A binder for this site on a MaoC family dehydratase faces a mixed surface, where aliphatic and aromatic side chains lie among charged groups across helices, loops and a strand. Covering nonpolar surface is generally favorable, but any polar group that loses its water in the process needs a new partner.

Target sequence: MSTQKNSPNIYDNLVVGEQLAHLEYIVTPELLEEYQEVVGYTEAFYPHIAAKEYIEVIKRKHAGTLPVISAKHKDEYYAPPPVGKRIQVTGWVKDKYERRGRNWLVVETFAVDEDGREIVRSEHSFLMGGVK

Starting sequence of the 71-residue minibinder: SDFTAEEIIMAYQNLSLENQSKKTQLDKLLYMLFLLKRYLRRNPDVDEDTRQKFQKYIKEVEEMIEEVKKQ

This is the structural model for those sequences.
């Protein structure tokens, strides 16, 4: 075969309002202790809403290379994740738009623990691949 | 599950502290520091280019933390 395997164009396959994959994780006591040791900071809050959650909700539903420059990030923190409890994260495509010849994807995620306690809501705006 | 080096670099390059409280700024910077340092601790065989990049980022994040603390 003389052609390279085509990668899916993830942007064209995403639909506004589409619910992305769910994911689940636990902030273990070991993880919290490692965090506090590495950063030298003893507050119990583990601010896990960085790149991984919004990436994981997309990757688990749409296999393929993520074509992303994360350009904007907005968080609303409600509570620190309780140690030892399952945190469930739901993500969805909040918006897609074109501006100045560039394609933008907005993903929203919402994390809730197993007792229904709200943890964090995040919005990530991505400049999609193929635009410079 | 662990972050890849690429994911950590992307997170750093897109770190935003604008219009955030001092506490939120510090939380973001400390988490960034954690990702960088933990990656180096867990990946002692990482290529030299990645190691130097992470060490540079660690220094930059540490400087940002000190600036936020002075506010």
């Amino acid at each position: 075969m003389s052609t390279q395997k085509n990668s899916p164009n993830i942007y064209d396959n995403l639909v506004v309002g589409e619910q992305l994959a769910h994911l689940e994780y636990i902030v273990t006591p070991e993880l919290l202790e490692e965090y506090q040791e590495v950063v030298g900071y003893t507050e119990a809050f583990y601010p896990h809403i960085a790149a991984k959650e919004y990436i994981e909700v997309i990757k688990r539903k749409h296999a393929g290379t993520l074509p992303v420059i994360s350009a904007k990030h907005k968080d609303e923190y409600y509570a620190p994740p309780p140690v030892g409890k399952r945190i469930q994260v739901t993500g969805w495509v909040k918006d897609k738009y074109e501006r100045r010849g560039r394609n933008w994807l907005v993903v929203e995620t919402f994390a809730v623990d197993e007792d229904g306690r709200e943890i964090v809501r995040s919005e990530h705006s991505f400049l999609m691949g193929g635009v410079k | 599950s662990d972050f890849t080096a690429e994911e950590i670099i992307m997170a750093y390059q897109n770190l935003s502290l604008e219009n955030q409280s001092k506490k939120t700024q510090l939380d973001k910077l400390l988490y960034m520091l954690f990702l960088l340092k933990r990656y180096l601790r867990r990946n002692p065989d990482v290529d030299e280019d990645t190691r130097q990049k992470f060490q540079k980022y660690i220094k930059e994040v540490e400087e940002m933390i000190e600036e936020v603390k002075k506010q």

All structures described here, and all gains or losses in binding, are computed rather than measured. Each trial modifies the baseline, the best design so far, and is compared with it.

## Trial 1: Positions 20 and 23

Replacing Q with E at position 20, in a binder loop, and K with F at position 23, in helix 2, gives a design that ranks lower. F23 trades the lysine's salt bridge with target E43 for packing against target Y77, while E20 only grazes target D75. The binder shifts, and its K28 loses a salt bridge to D75. Bringing two carboxylates together may be costly, but this trial cannot separate the replacements. Neither is kept.

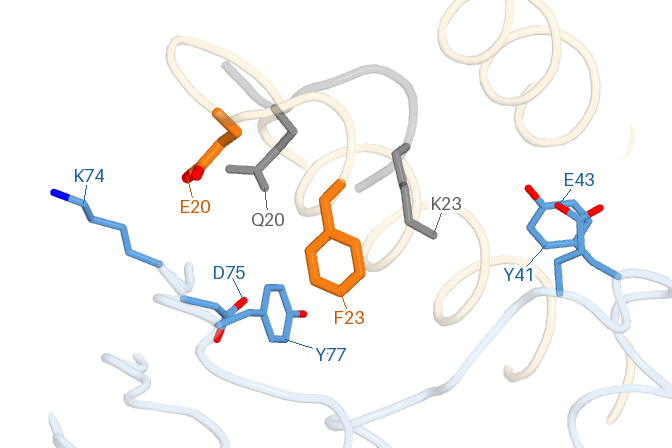
Q to E at position 20 and K to F at position 23, with old side chains in gray, new ones in orange, and target residues including E43, D75 and Y77 in blue. The close-ups each come from a single predicted structure, whose polar contacts are dashed; the text follows the consensus of the predictions, so the two can differ.

## Trial 2: Positions 27 and 31

With D to M at position 27 and Y to G at position 31, both in helix 2, the design is predicted to bind more tightly. Whereas D27 rests against target P47, M27 lies against target F45, Y46 and Y77. Glycine gives up the tyrosine's contacts with target Y46 and A50, and binder Q20 gains a hydrogen bond to the backbone of target D75. Flexible, nonpolar methionine plausibly suits the aromatic patch, and removing the tyrosine may let the helix settle. Neither can be credited alone, and both enter the baseline.

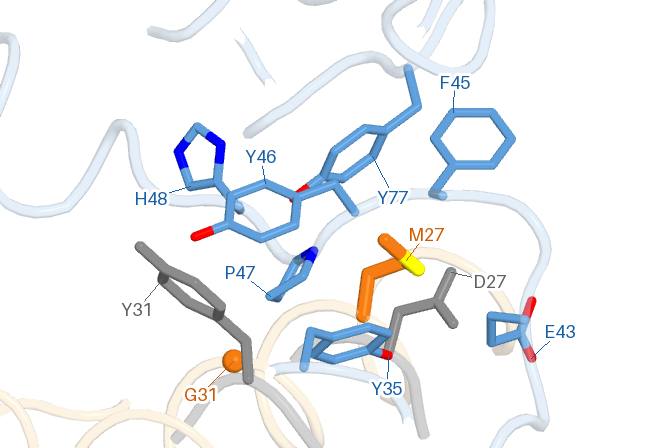
D to M at position 27 and Y to G at position 31, near target F45, Y46, P47 and Y77.

## Trial 3: Position 38

The replacement of R with N at position 38 ranks far lower. In helix 2, the arginine leans on target E34. Asparagine keeps that contact, adds a hydrogen bond to E34 and reaches target V38. These contacts do not explain the loss, a reminder that added interactions need not improve a design. Arginine stays.

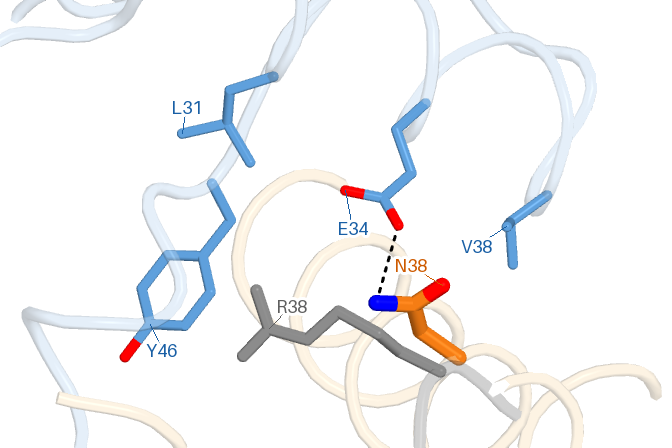
R to N at position 38, with target L31, E34, V38 and Y46.

## Trial 4: Position 28

Changing K to R at position 28, in helix 2, yields a design predicted to bind more weakly. Lysine forms both a salt bridge with target D75 and a hydrogen bond to the backbone of target H73. Arginine contacts and hydrogen-bonds to H73, but the salt bridge disappears, as does the bond from binder Q20 to the D75 backbone. Although the charge is conserved, the broader guanidinium group apparently fits this polar network less well. Lysine is retained.

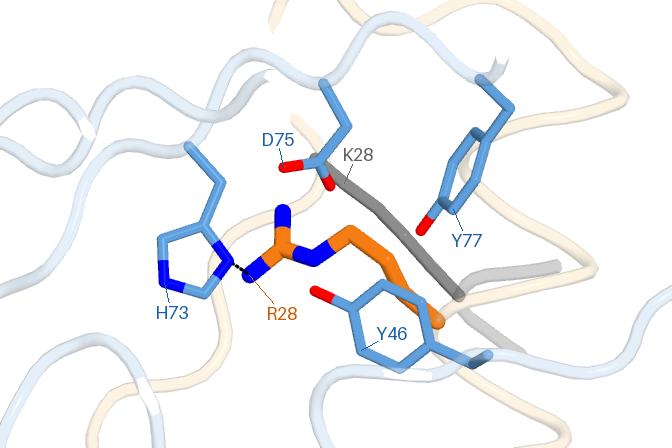
K to R at position 28, beside target H73, D75 and Y77.

## Trial 5: Positions 27 and 38

Together, M to D at position 27 and R to Y at position 38 rank far lower. The restored aspartate finds no stable partner, so methionine's contacts with the target's aromatic patch are lost. Tyrosine lies against target E34, as arginine does. Lost nonpolar packing is a reasonable explanation, but trial 3 shows that changing position 38 can be very costly by itself. The baseline stands.

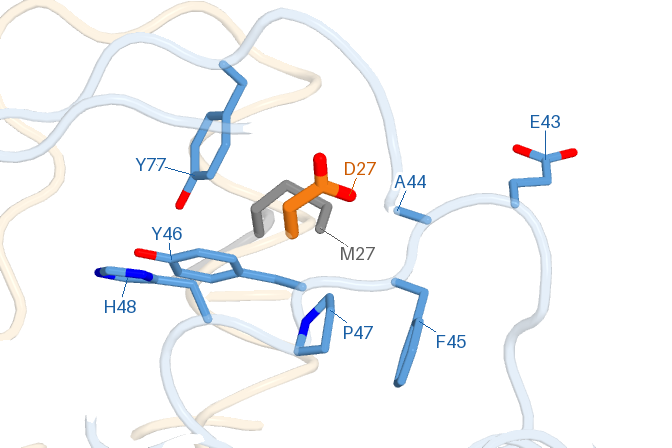
M to D at position 27, near target F45, Y46, P47 and Y77.

## Trial 6: Position 42

With R to L at position 42, in helix 2, the binder is predicted to bind more weakly. The arginine's salt bridge with target E34 is lost, and leucine makes no lasting contact in return. Binder R38 now pairs with E34, seemingly without making up the difference, so R42 is kept.

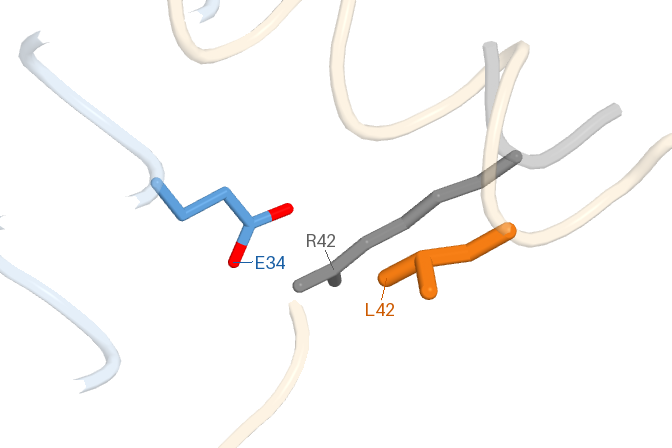
R to L at position 42, with target E34.

## Trial 7: Position 23

Made alone, K to F at position 23 ranks higher. In this baseline the lysine has no persistent target contact, whereas phenylalanine lies against target Y77, A79 and P80, a largely nonpolar surface that should suit its ring. Next door, binder T24 gains packing against target D75 and a hydrogen bond to the Y77 backbone. F23 joins the baseline. The contrast with trial 1 could reflect the absence of E20, the intervening changes at positions 27 and 31, or both.

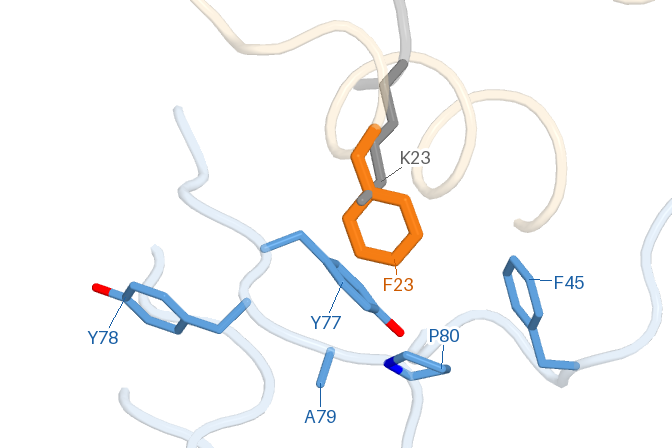
K to F at position 23, beside target Y77, A79 and P80.

## Trial 8: Position 31

A design carrying G to I at position 31 is predicted to bind much more weakly. Glycine only brushes target P47 and I49, while isoleucine presses against target H48 and Y77. Meanwhile, binder K28 exchanges its hydrogen bond to the backbone of target H73 for one to the side chain, and binder F23 loses target A79. The branched side chain probably takes up room that the helix needs to seat its other residues. Glycine remains.

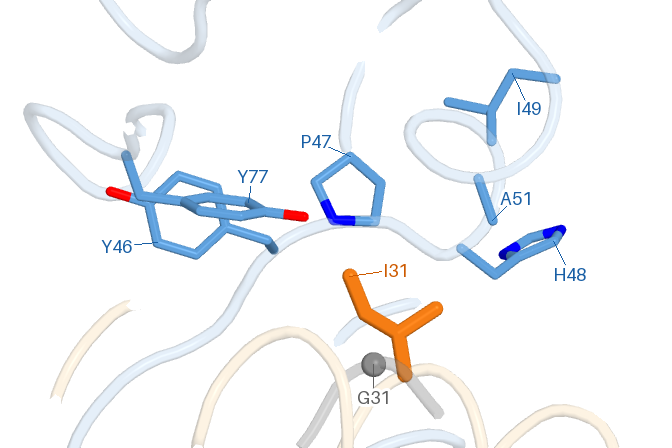
G to I at position 31, among target P47, H48, I49 and Y77.

## Trial 9: Position 16

The replacement of S with M at position 16, in a binder loop, ranks lower. Methionine turns a glancing contact with target H73 into fuller packing, but binder F23 again loses target A79. The new contact may not repay the cost of ordering a long side chain, though the cause is uncertain. Serine stays.

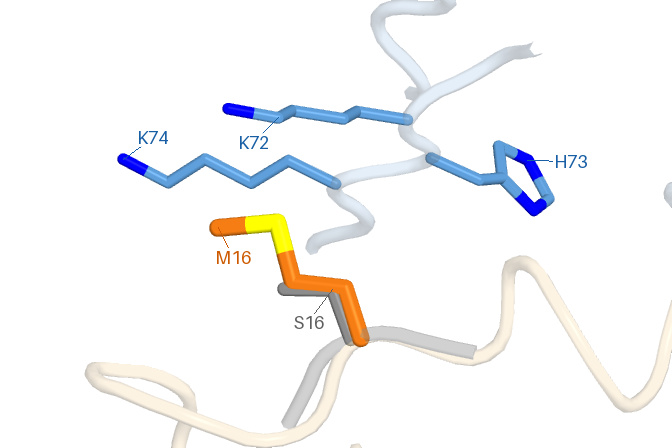
S to M at position 16, near target K72, H73 and K74.

## Trial 10: Position 34

After F to I at position 34, in helix 2, the design ranks far lower. Phenylalanine nestles among target L31, E34, Y35, V38, V39 and Y46. The isoleucine variant cannot be placed reliably on the target, so its contacts are unknown. Hydrophobicity alone appears insufficient here, and the pocket probably needs the reach and flat shape of the ring. Phenylalanine is retained.

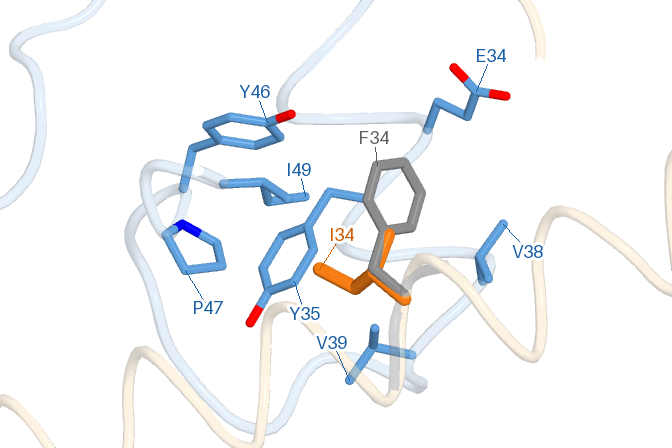
F to I at position 34, with the variant overlaid on the baseline pose near target Y35, V38, V39 and Y46.

## Trial 11: Positions 42 and 69

Combining R to E at position 42 with K to R at position 69 gives a design predicted to bind much more weakly. No dependable binding arrangement emerges. In the baseline, binder R42 pairs with target E34, while K69 in helix 3 has no regular target partner. Turning attraction into repulsion at position 42 is the likelier cause and agrees with trial 6, although this replacement is not tested alone. Both changes are dropped.

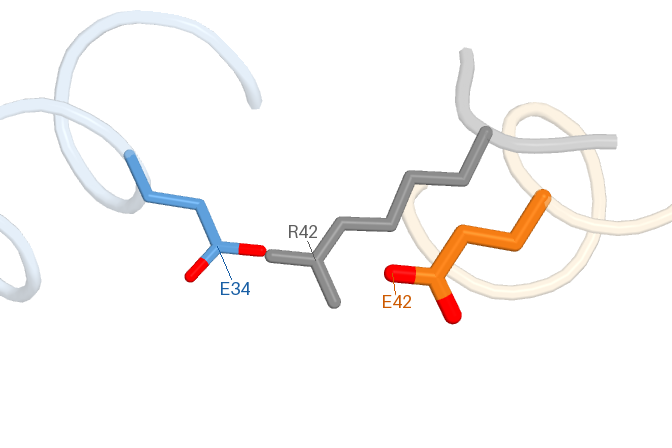
R to E at position 42, with target E34.

## Trial 12: Position 23

Changing F to Q at position 23 ranks the design far lower. Glutamine holds none of the ring's contacts with target Y77, A79 and P80. Binder N14 also loses target A71, and binder Q20 loses its bond to the target D75 backbone. Taken with trial 7, this suggests that the patch prefers a nonpolar ring to a flexible polar chain. F23 stays.

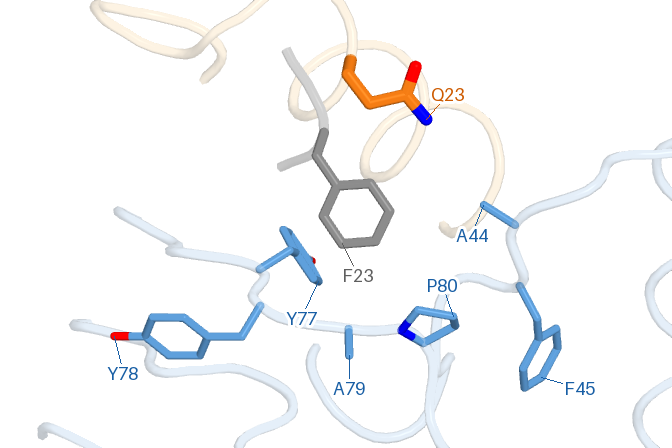
F to Q at position 23, near target F45, Y77, A79 and P80.

## Trial 13: Positions 24 and 31

With T to D at position 24 and G to A at position 31, both in helix 2, the design is predicted to bind far more weakly. Threonine sits against target D75 and Y77 and hydrogen-bonds to the Y77 backbone, whereas aspartate merely skims target D75, E76 and Y77. Alanine makes firmer contact with target P47 than glycine does. Repulsion from the acidic strand, crowding at position 31, or both could be responsible. Neither replacement is carried forward.

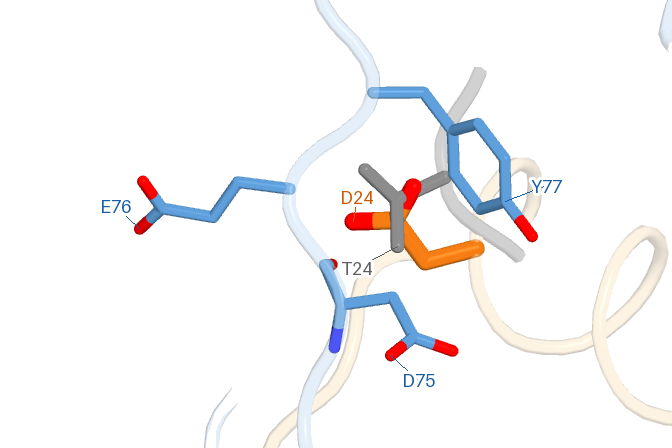
T to D at position 24, beside target D75, E76 and Y77.

## Trial 14: Position 3

Replacing F with W at position 3, in the binder's N-terminal loop, gives a design predicted to bind more tightly. Tryptophan preserves the contacts with target A51 and K52 and extends to target I49. Its larger ring presumably covers more nonpolar surface, outweighing the lost packing between binder R41 and target E37. W3 enters the baseline.

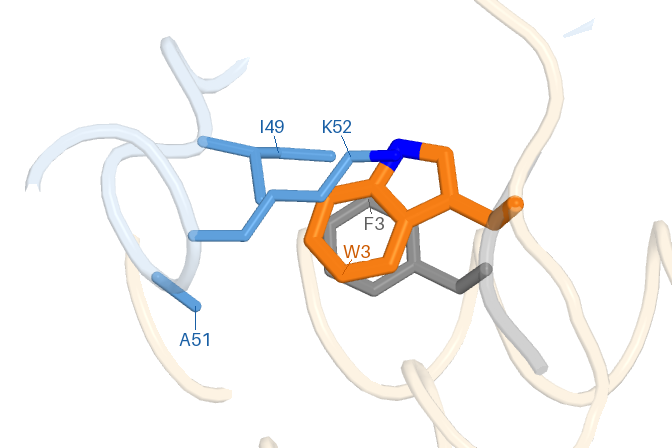
F to W at position 3, with target I49, A51 and K52.

## Trial 15: Position 14

The replacement of N with G at position 14, in helix 1, ranks lower. Asparagine's packing against target A71 gives way to a hydrogen bond between the backbones of glycine and target H73, and binder Q20 loses contact with target K74. The new bond may not compensate for the lost packing and glycine's poor helix propensity. Asparagine is kept.

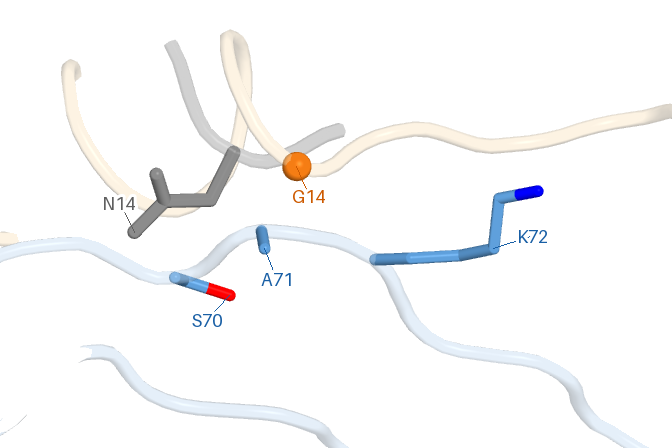
N to G at position 14, near target S70, A71 and K72.

## Trial 16: Position 24

With T to Q at position 24, the binder is predicted to bind much more weakly. Glutamine hydrogen-bonds to the backbone of target D75, but forfeits threonine's packing and its bond to the target Y77 backbone. Binder Q20 and K28 also lose contacts with this strand. The longer side chain seems to disrupt a network that compact threonine supports, and the baseline is unchanged.

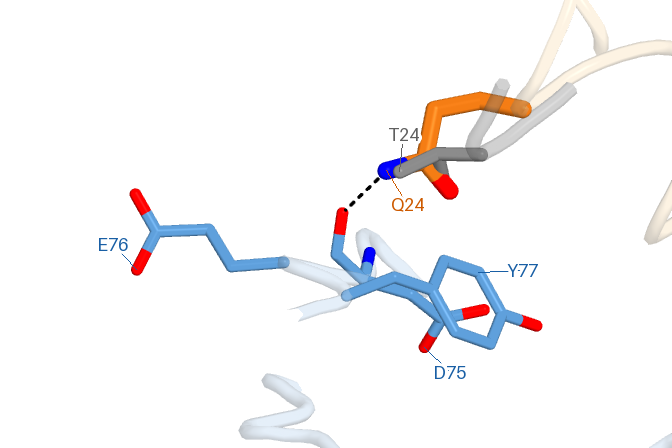
T to Q at position 24, beside target D75, E76 and Y77.

## What the predictions favor

The best design is that of trial 14, which carries F to W at position 3, K to F at position 23, D to M at position 27 and Y to G at position 31. It ranks far higher than the start, and its interface is modelled with confidence.

Final sequence: SDWTAEEIIMAYQNLSLENQSKFTQLMKLLGMLFLLKRYLRRNPDVDEDTRQKFQKYIKEVEEMIEEVKKQ

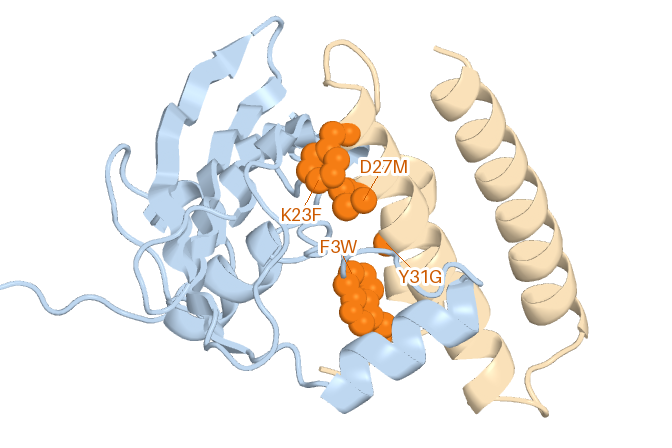
The final complex, with the target in pale blue, the binder in pale orange and side chains that differ from the start as orange spheres.

The predictions favor an interface carried mainly by binder helix 2, with nonpolar groups matched to the target's shape. Phenylalanine at position 34 fills the pocket around target Y35, V38 and Y46, and another at position 23 covers target Y77. Methionine at position 27 and glycine at position 31 are favored as a pair. Outside this helix, tryptophan at position 3 spans target I49, A51 and K52.

Around this packing, the preferred polar residues are specific. Binder Q20, T24 and K28 hydrogen-bond to the backbone of the target strand, while binder K28 and R42 pair with target D75 and E34, respectively. Binder N14 and R38 are also worth keeping, though the contacts leave the advantage of R38 unexplained.

The predictions argue against removing the rings at positions 23 and 34, placing a bulky residue at position 31, or enlarging the side chains at positions 24 and 28. Acidic residues facing target E34 or D75 also look unfavorable, although that evidence comes only from paired replacements.